Interviewer: A tryptophan on one of the target's strands stands out at this site, which also takes in helices and loops. The target is a DUF5659 domain-containing protein from Spirochaetia, possibly just one domain of it, and the binder is a nanobody.

Target: MEERVITTDLYEGAYYLCRGAQLANVAGKKWNGKIACELTFSSPQMAELQISFFKGEALVNLLTFRRMFGQVHALTYKEKRRCQNILKNGGSL

Starting nanobody: QVQLVETGGGLVQPGGSLRLSCTASGFTFDEYTMTWYRQAPGKQRELVAVISSSGSRTNYTDSVRGRFTISRDNTKNMVYLQMNSLKPEDTAVYYCNVRSRVSWGQGTQVTVSS

Predicted starting complex, target first:
Amino acid sequence: MEERVITTDLYEGAYYLCRGAQLANVAGKKWNGKIACELTFSSPQMAELQISFFKGEALVNLLTFRRMFGQVHALTYKEKRRCQNILKNGGSL
Amino acid sequence: QVQLVETGGGLVQPGGSLRLSCTASGFTFDEYTMTWYRQAPGKQRELVAVISSSGSRTNYTDSVRGRFTISRDNTKNMVYLQMNSLKPEDTAVYYCNVRSRVSWGQGTQVTVSS
């Protein structure tokens, strides 16, 4: 069964992609007058990945990480723009 | 909408025990890892313990390892933190969370003082 983790940290997210997790959702939420993007990742072993990241045991290939970070950053930028347009037009997130 | 309600805090003497509870709603609880955090006065919120979605895997920050036990009941959408051998350094407001920076509960105060 797939296990899920939410994070707003792009470095954490890029690490999960490097380890083969899937990015299941990107959702902008209103927070302190800004938009915070919640990233939801799924993998059979998300708890192990989460623990490795927080213990400082997150080893990755540098070029793979650079590529994964670029992908996460682009997706969060796109989601922030979508949310900004909704708020600009009087909608709710 | 994610909602998290922490209970079970209180005043306890050093060496005592407390059991914290967290009731979660607004998401598919049994698909997510859950985390306890704490925040002492004047300090940043810090991670205390993490538990896998099934409850089979756990980890702890070093200062509480061997003294605190995280558990969950997926039939009740609850997370627990059993705190034994409490020290004054454990004094803090304790929060459970799904790592969403926008959806925090009020927390529960734990005070360890003689």

Designer: Numbering is sequential along each chain, not by an antibody scheme. All structures and outcomes here are computed predictions, untested by experiment. Each round is compared with the baseline, the best design so far.

Interviewer: In the binder's CDR2, S52 grazes target E3 and A47. Is predicted binding stronger or weaker with S52D?

Designer: Weaker, and the model finds no convincing pose. A negative charge beside target E3 is probably repelled.

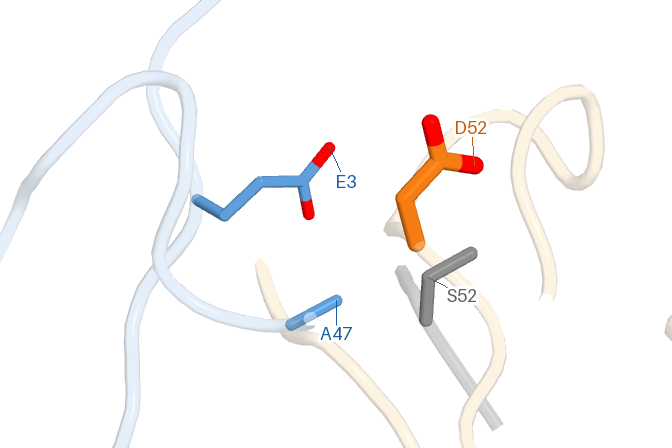
S52D near target E3 and A47, with the old side chain gray, the new one orange and target residues blue. Throughout, dashed lines are the polar contacts of just the one model drawn; the description keeps to bonds found in a majority of the models.

Interviewer: R101 in CDR3 rests on target T8. Is R101G likely to make the binder stickier?

Designer: Yes, likely stickier, so it joins the baseline. Glycine hardly reaches T8, but binder S100 gains backbone hydrogen bonds with target I6 and T8, plus a hydrogen bond to E12. Losing the side chain may let the loop settle against the strand.

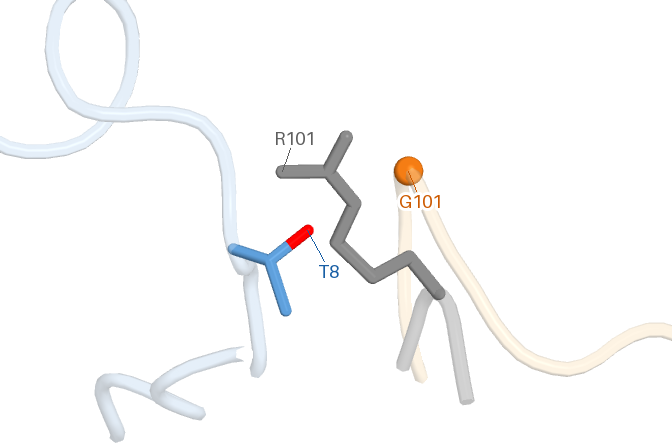
R101G by target T8, with the old binder laid onto the new pose.

Interviewer: With G101 just brushing target T8, would G101Q be expected to beat the baseline?

Designer: No, it would probably fall short. Glutamine packs against T8 and hydrogen-bonds to it, but binder T35 and L47 lose contacts with target Q50 and I51, respectively. A side chain here seems to shift the wider fit.

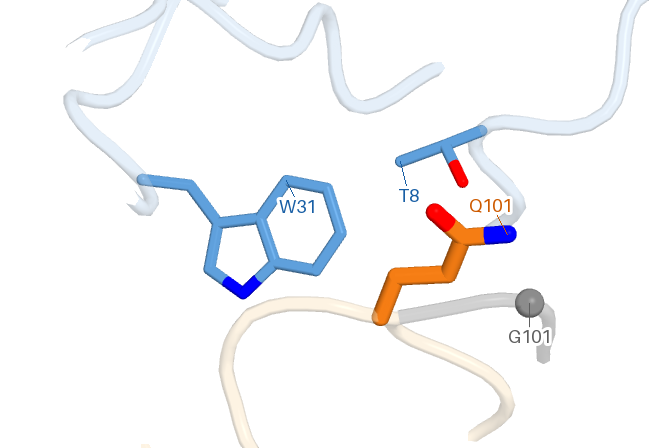
G101Q by target T8 and W31, with the old binder laid onto the new pose.

Interviewer: T33 in CDR1 nestles among target E3, V5, M46 and A47, pairs backbones with R4 and hydrogen-bonds to Q50. Would T33R bind less well?

Designer: Yes, far less well by prediction, with no reliable pose. This snug, largely nonpolar spot probably cannot house a long, charged side chain.

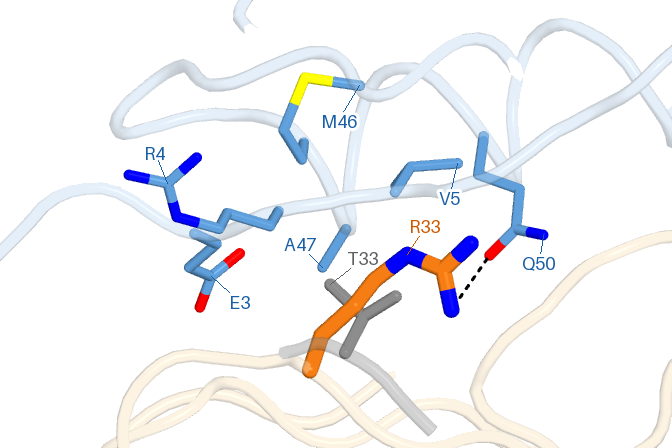
T33R among target E3, R4, V5, M46, A47 and Q50.

Interviewer: Can I order T33I, in that same spot, without worrying about losing binding?

Designer: Yes, predicted binding holds steady, though the baseline keeps threonine. Isoleucine retains the packing and backbone bond, and leans on target Q50 instead of hydrogen-bonding to it. Binder Y37 picks up a hydrogen bond to Q50, perhaps compensating.

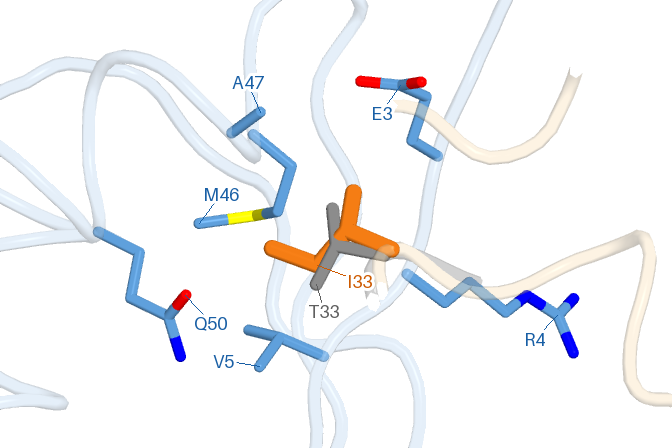
T33I among target E3, R4, V5, M46, A47 and Q50.

Interviewer: R99 in CDR3 lies against target I6 and forms a salt bridge with E38. Up, down or flat: predicted binding after R99G?

Designer: Sharply up, and the edit is carried forward. Glycine only skims target V5, I6 and Q50, and binder S100 loses its bonds to T8 and E12. However, binder V98 now packs against I6, while V102 reaches target K29 and bonds to E38 through its backbone. Room for the loop apparently outweighs the salt bridge.

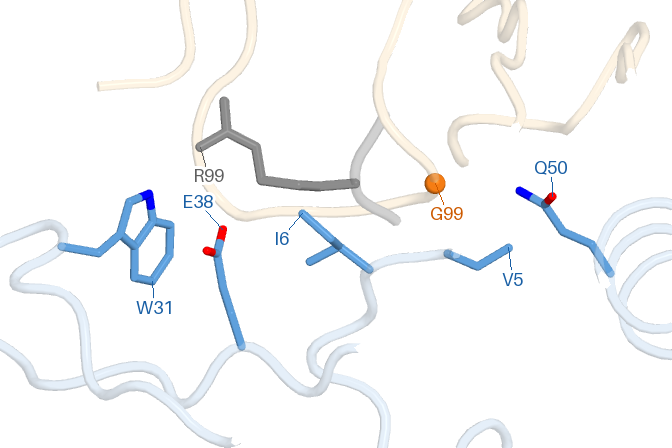
R99G with target V5, I6, W31, E38 and Q50.

Interviewer: G101 now lightly touches target I6 and E38. Is the prediction for G101F stronger or weaker?

Designer: Much weaker. The ring meets target T8 and W31, but binder S100 loses its bonds to I6 and T7, and V102 its bond to E38. As with arginine and glutamine, bulk here seems to unsettle the loop.

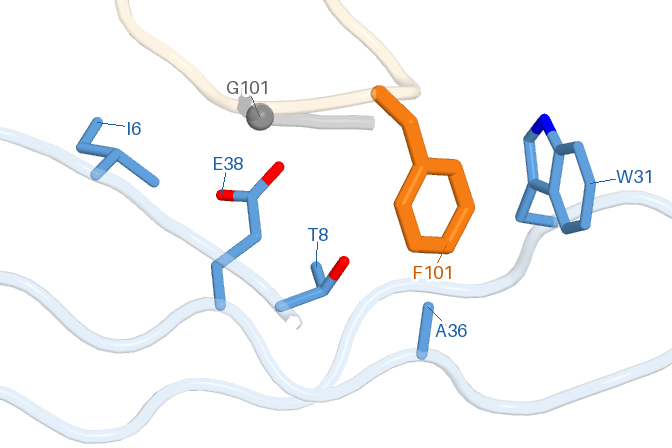
G101F with target I6, T8, W31, A36 and E38.

Interviewer: Binder Y32 lies on target R4 and I6, T33 sits by V5, M46 and A47, and N59 in CDR2 touches target I51. Are Y32H, T33V and N59M together likely to make it stickier?

Designer: Yes, likely stickier, and all three enter the baseline. Histidine keeps tyrosine's contacts, valine keeps threonine's except the Q50 hydrogen bond, and methionine spreads over target A47, E48 and I51. Binder T35, Y37 and L47 gain contacts with Q50. Better nonpolar coverage of the helix may help, but no single edit can take the credit.

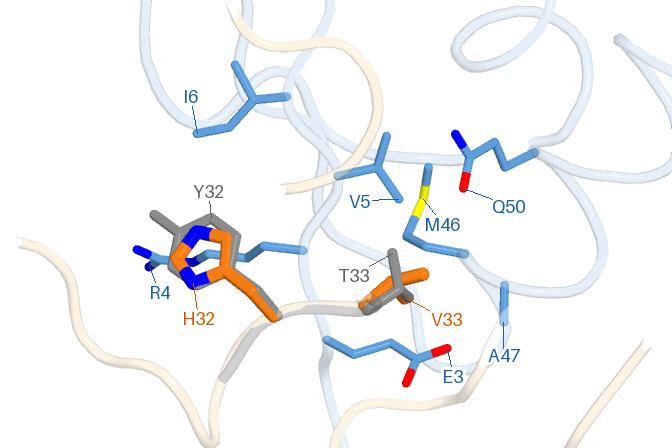
T33V and Y32H with target E3, R4, V5, I6, M46, A47 and Q50.

Interviewer: S103 in CDR3 barely reaches target E38. If S103W were built, would it beat the baseline?

Designer: Probably not; they are predicted to be about even, so serine stays. The new ring rests on target W31 without evident benefit, which the contacts don't explain.

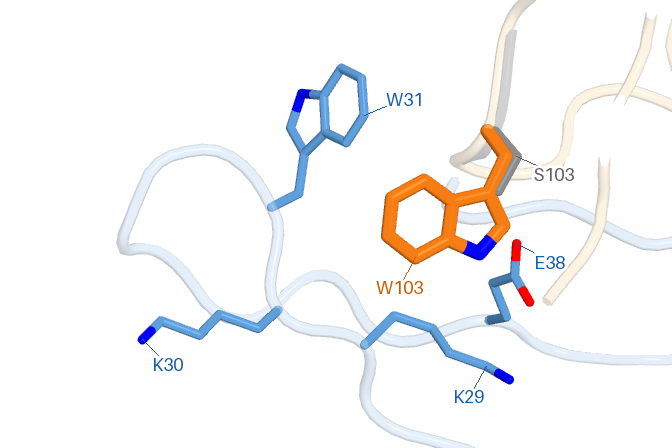
S103W near target K29, K30, W31 and E38.

Interviewer: Binder S100 pairs its backbone with target I6. Would S100T bind less well?

Designer: No, about as well in the model, and the baseline stands. Threonine keeps that pairing, hydrogen-bonds to target T7 and touches F54, while binder V102 loses its packing against E38. The gains and loss may cancel.

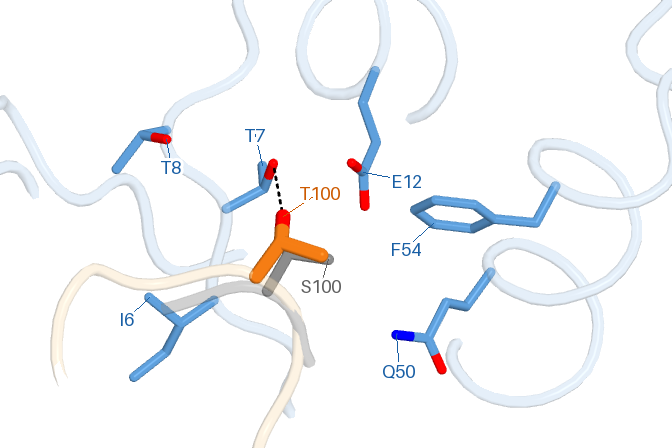
S100T with target I6, T7, T8, E12, Q50 and F54.

Interviewer: Binder G99 skims target V5, I6 and Q50. Can I safely order G99W?

Designer: No, predicted binding drops steeply. Tryptophan lies on target I6 and E38, as arginine does, while binder V98 loses its packing on I6, and T35 and L47 theirs on Q50. A large residue probably holds the surfaces apart.

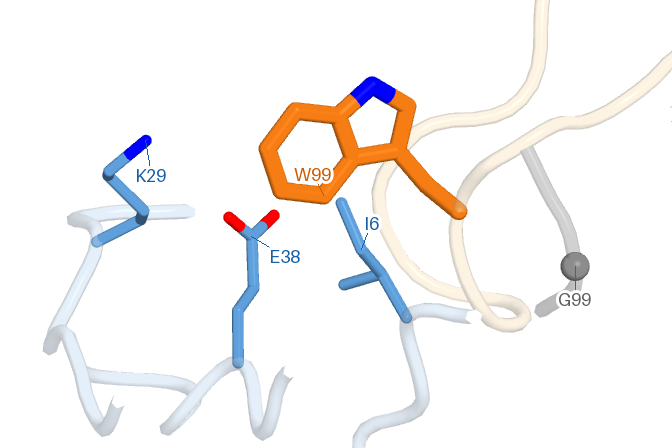
G99W by target I6, K29 and E38, with the old binder laid onto the new pose.

Interviewer: Binder H32 sits against target R4 and I6. Up, down or flat after H32P?

Designer: Down, in the prediction. Proline scarcely touches R4 and leaves I6. Binder E31 loses its backbone bond with R4, and S53 a hydrogen bond to target E3. The rigid ring may distort CDR1 where it follows the strand.

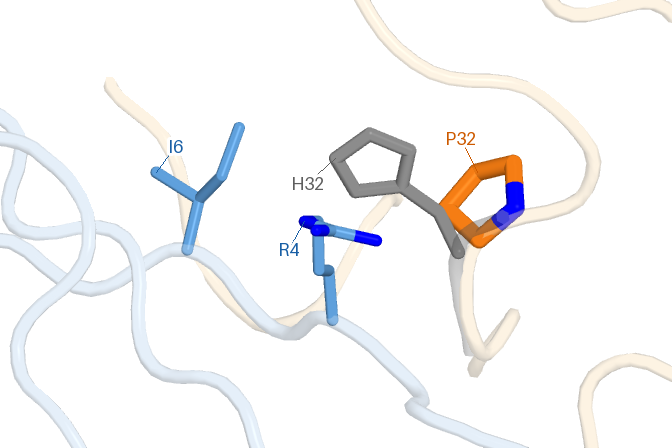
H32P beside target R4 and I6.

Interviewer: Binder V50, in CDR2, packs against target A47 and I51. Stronger or weaker with V50H?

Designer: Predicted to be much weaker. Histidine keeps both contacts and hydrogen-bonds to target Q50, but binder T35 and L47 stop packing there, and R57 loses its bond to target P44's backbone. The larger, polar ring probably crowds the helix.

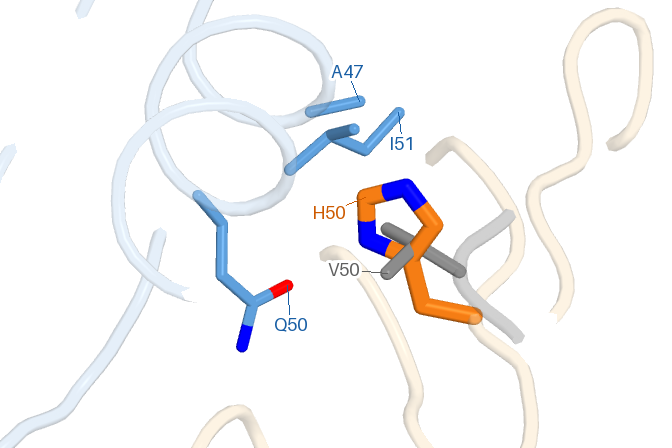
V50H against target A47, Q50 and I51.

Interviewer: Binder V33 contacts target E3, R4, V5, M46 and A47, S52 grazes E3 and A47, and V98 rests on I6. Are V33L, S52Q and V98I together likely to be stickier?

Designer: No, likely far less sticky. Glutamine packs against E3 and isoleucine adds a backbone bond with I6, but leucine lacks the E3 contact and the R4 backbone bond. Binder H32 also leaves I6, and R57 loses E3 and P44. Crowding is plausible, though the blame can't be assigned to one edit.

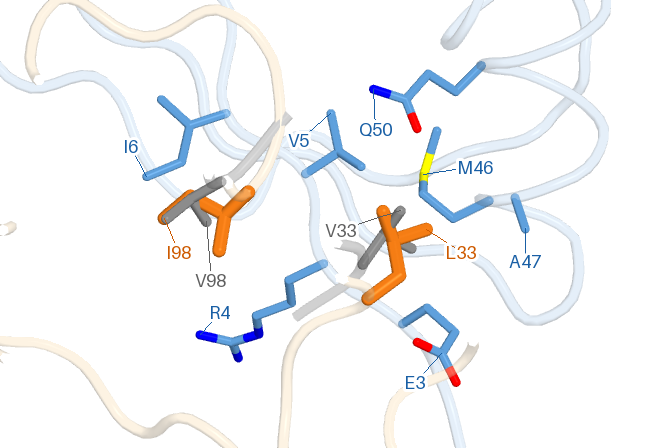
V33L and V98I with target E3, R4, V5, I6, M46, A47 and Q50.

Interviewer: Binder E31 pairs backbones with target R4, V33 occupies the spot by V5 and M46, and the binder's I51 brushes target A47. Would E31W, V33T and I51W together beat the baseline?

Designer: No, they are expected to fall far short, and the pose changes. The binder's new W31 lands on target T8, W31 and A36, its T33 moves to target F54, and its W51 finds no steady partner. Threonine is tolerated at 33 in earlier designs, so I suspect the tryptophans, but neither is tried alone.

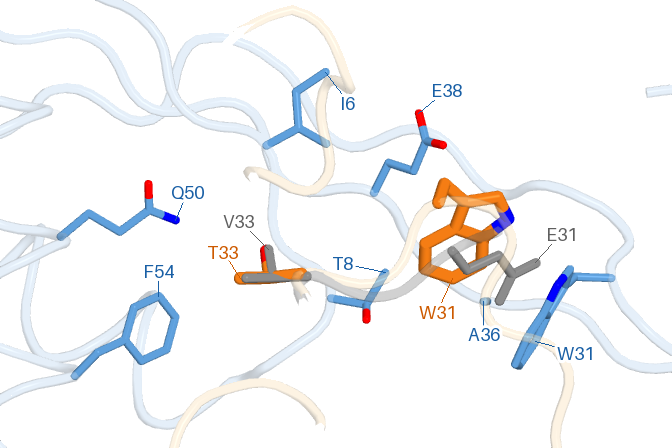
V33T and E31W with target I6, T8, W31, A36, E38, Q50 and F54, the old binder laid onto the new pose.

Interviewer: Binder S103 still only grazes target E38. Would S103N bind less well?

Designer: No, predicted binding is about equal, so serine remains. Asparagine makes the same faint contact, suggesting this position is peripheral.

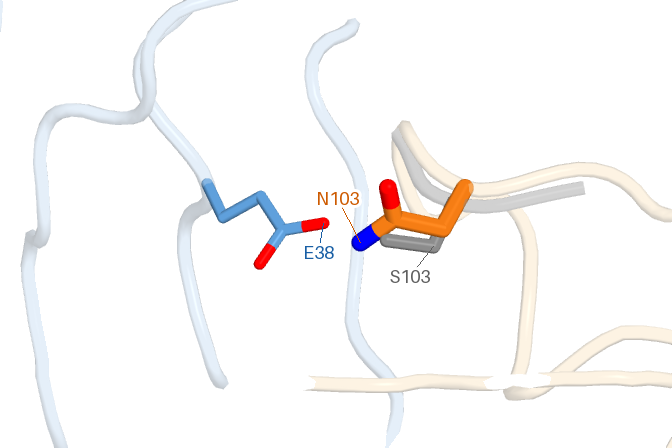
S103N near target E38.

Interviewer: Which design is best overall?

Designer: The one carrying Y32H, T33V, N59M, R99G and R101G. It is predicted to bind far better than the start, with a confidently modelled interface.

Final nanobody: QVQLVETGGGLVQPGGSLRLSCTASGFTFDEHVMTWYRQAPGKQRELVAVISSSGSRTMYTDSVRGRFTISRDNTKNMVYLQMNSLKPEDTAVYYCNVGSGVSWGQGTQVTVSS

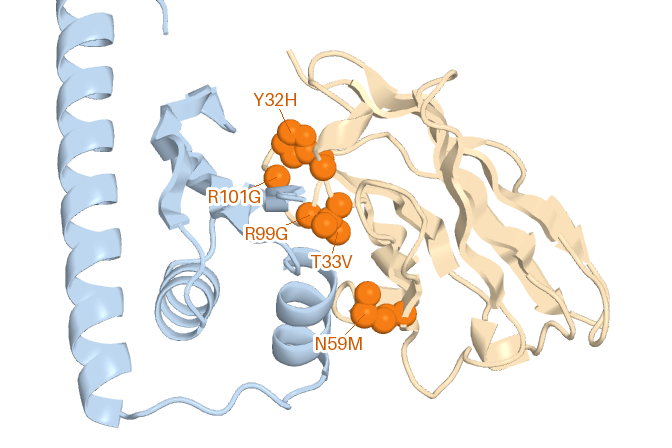
The final complex, with the target pale blue, the binder pale orange and side chains that differ from the start as orange spheres.

Interviewer: What does this target want from a binder?

Designer: The predictions favor close backbone pairing along its strand, with binder E31 and V33 bonding to target R4, and S100 to I6. Glycines at binder 99 and 101 seem to allow that fit, with V98 on target I6 and V102 against K29, W31, A36 and E38. Position 32 suits a ring such as histidine or tyrosine, and 33 a beta-branched residue: valine, threonine or isoleucine.

On the helix, they favor nonpolar binder L47, V50 and M59 around target I51, with binder T35 and Y37 hydrogen-bonding to target Q50. Binder S53 hydrogen-bonds to target E3, R57 forms salt bridges with E3 and E48, and D62 forms one with K55. Position 103 is permissive.

They disfavor bulk at binder 99 and 101, arginine at 33, proline at 32, histidine at 50 and aspartate at 52. An added side-chain contact tends not to pay when it costs the surrounding fit.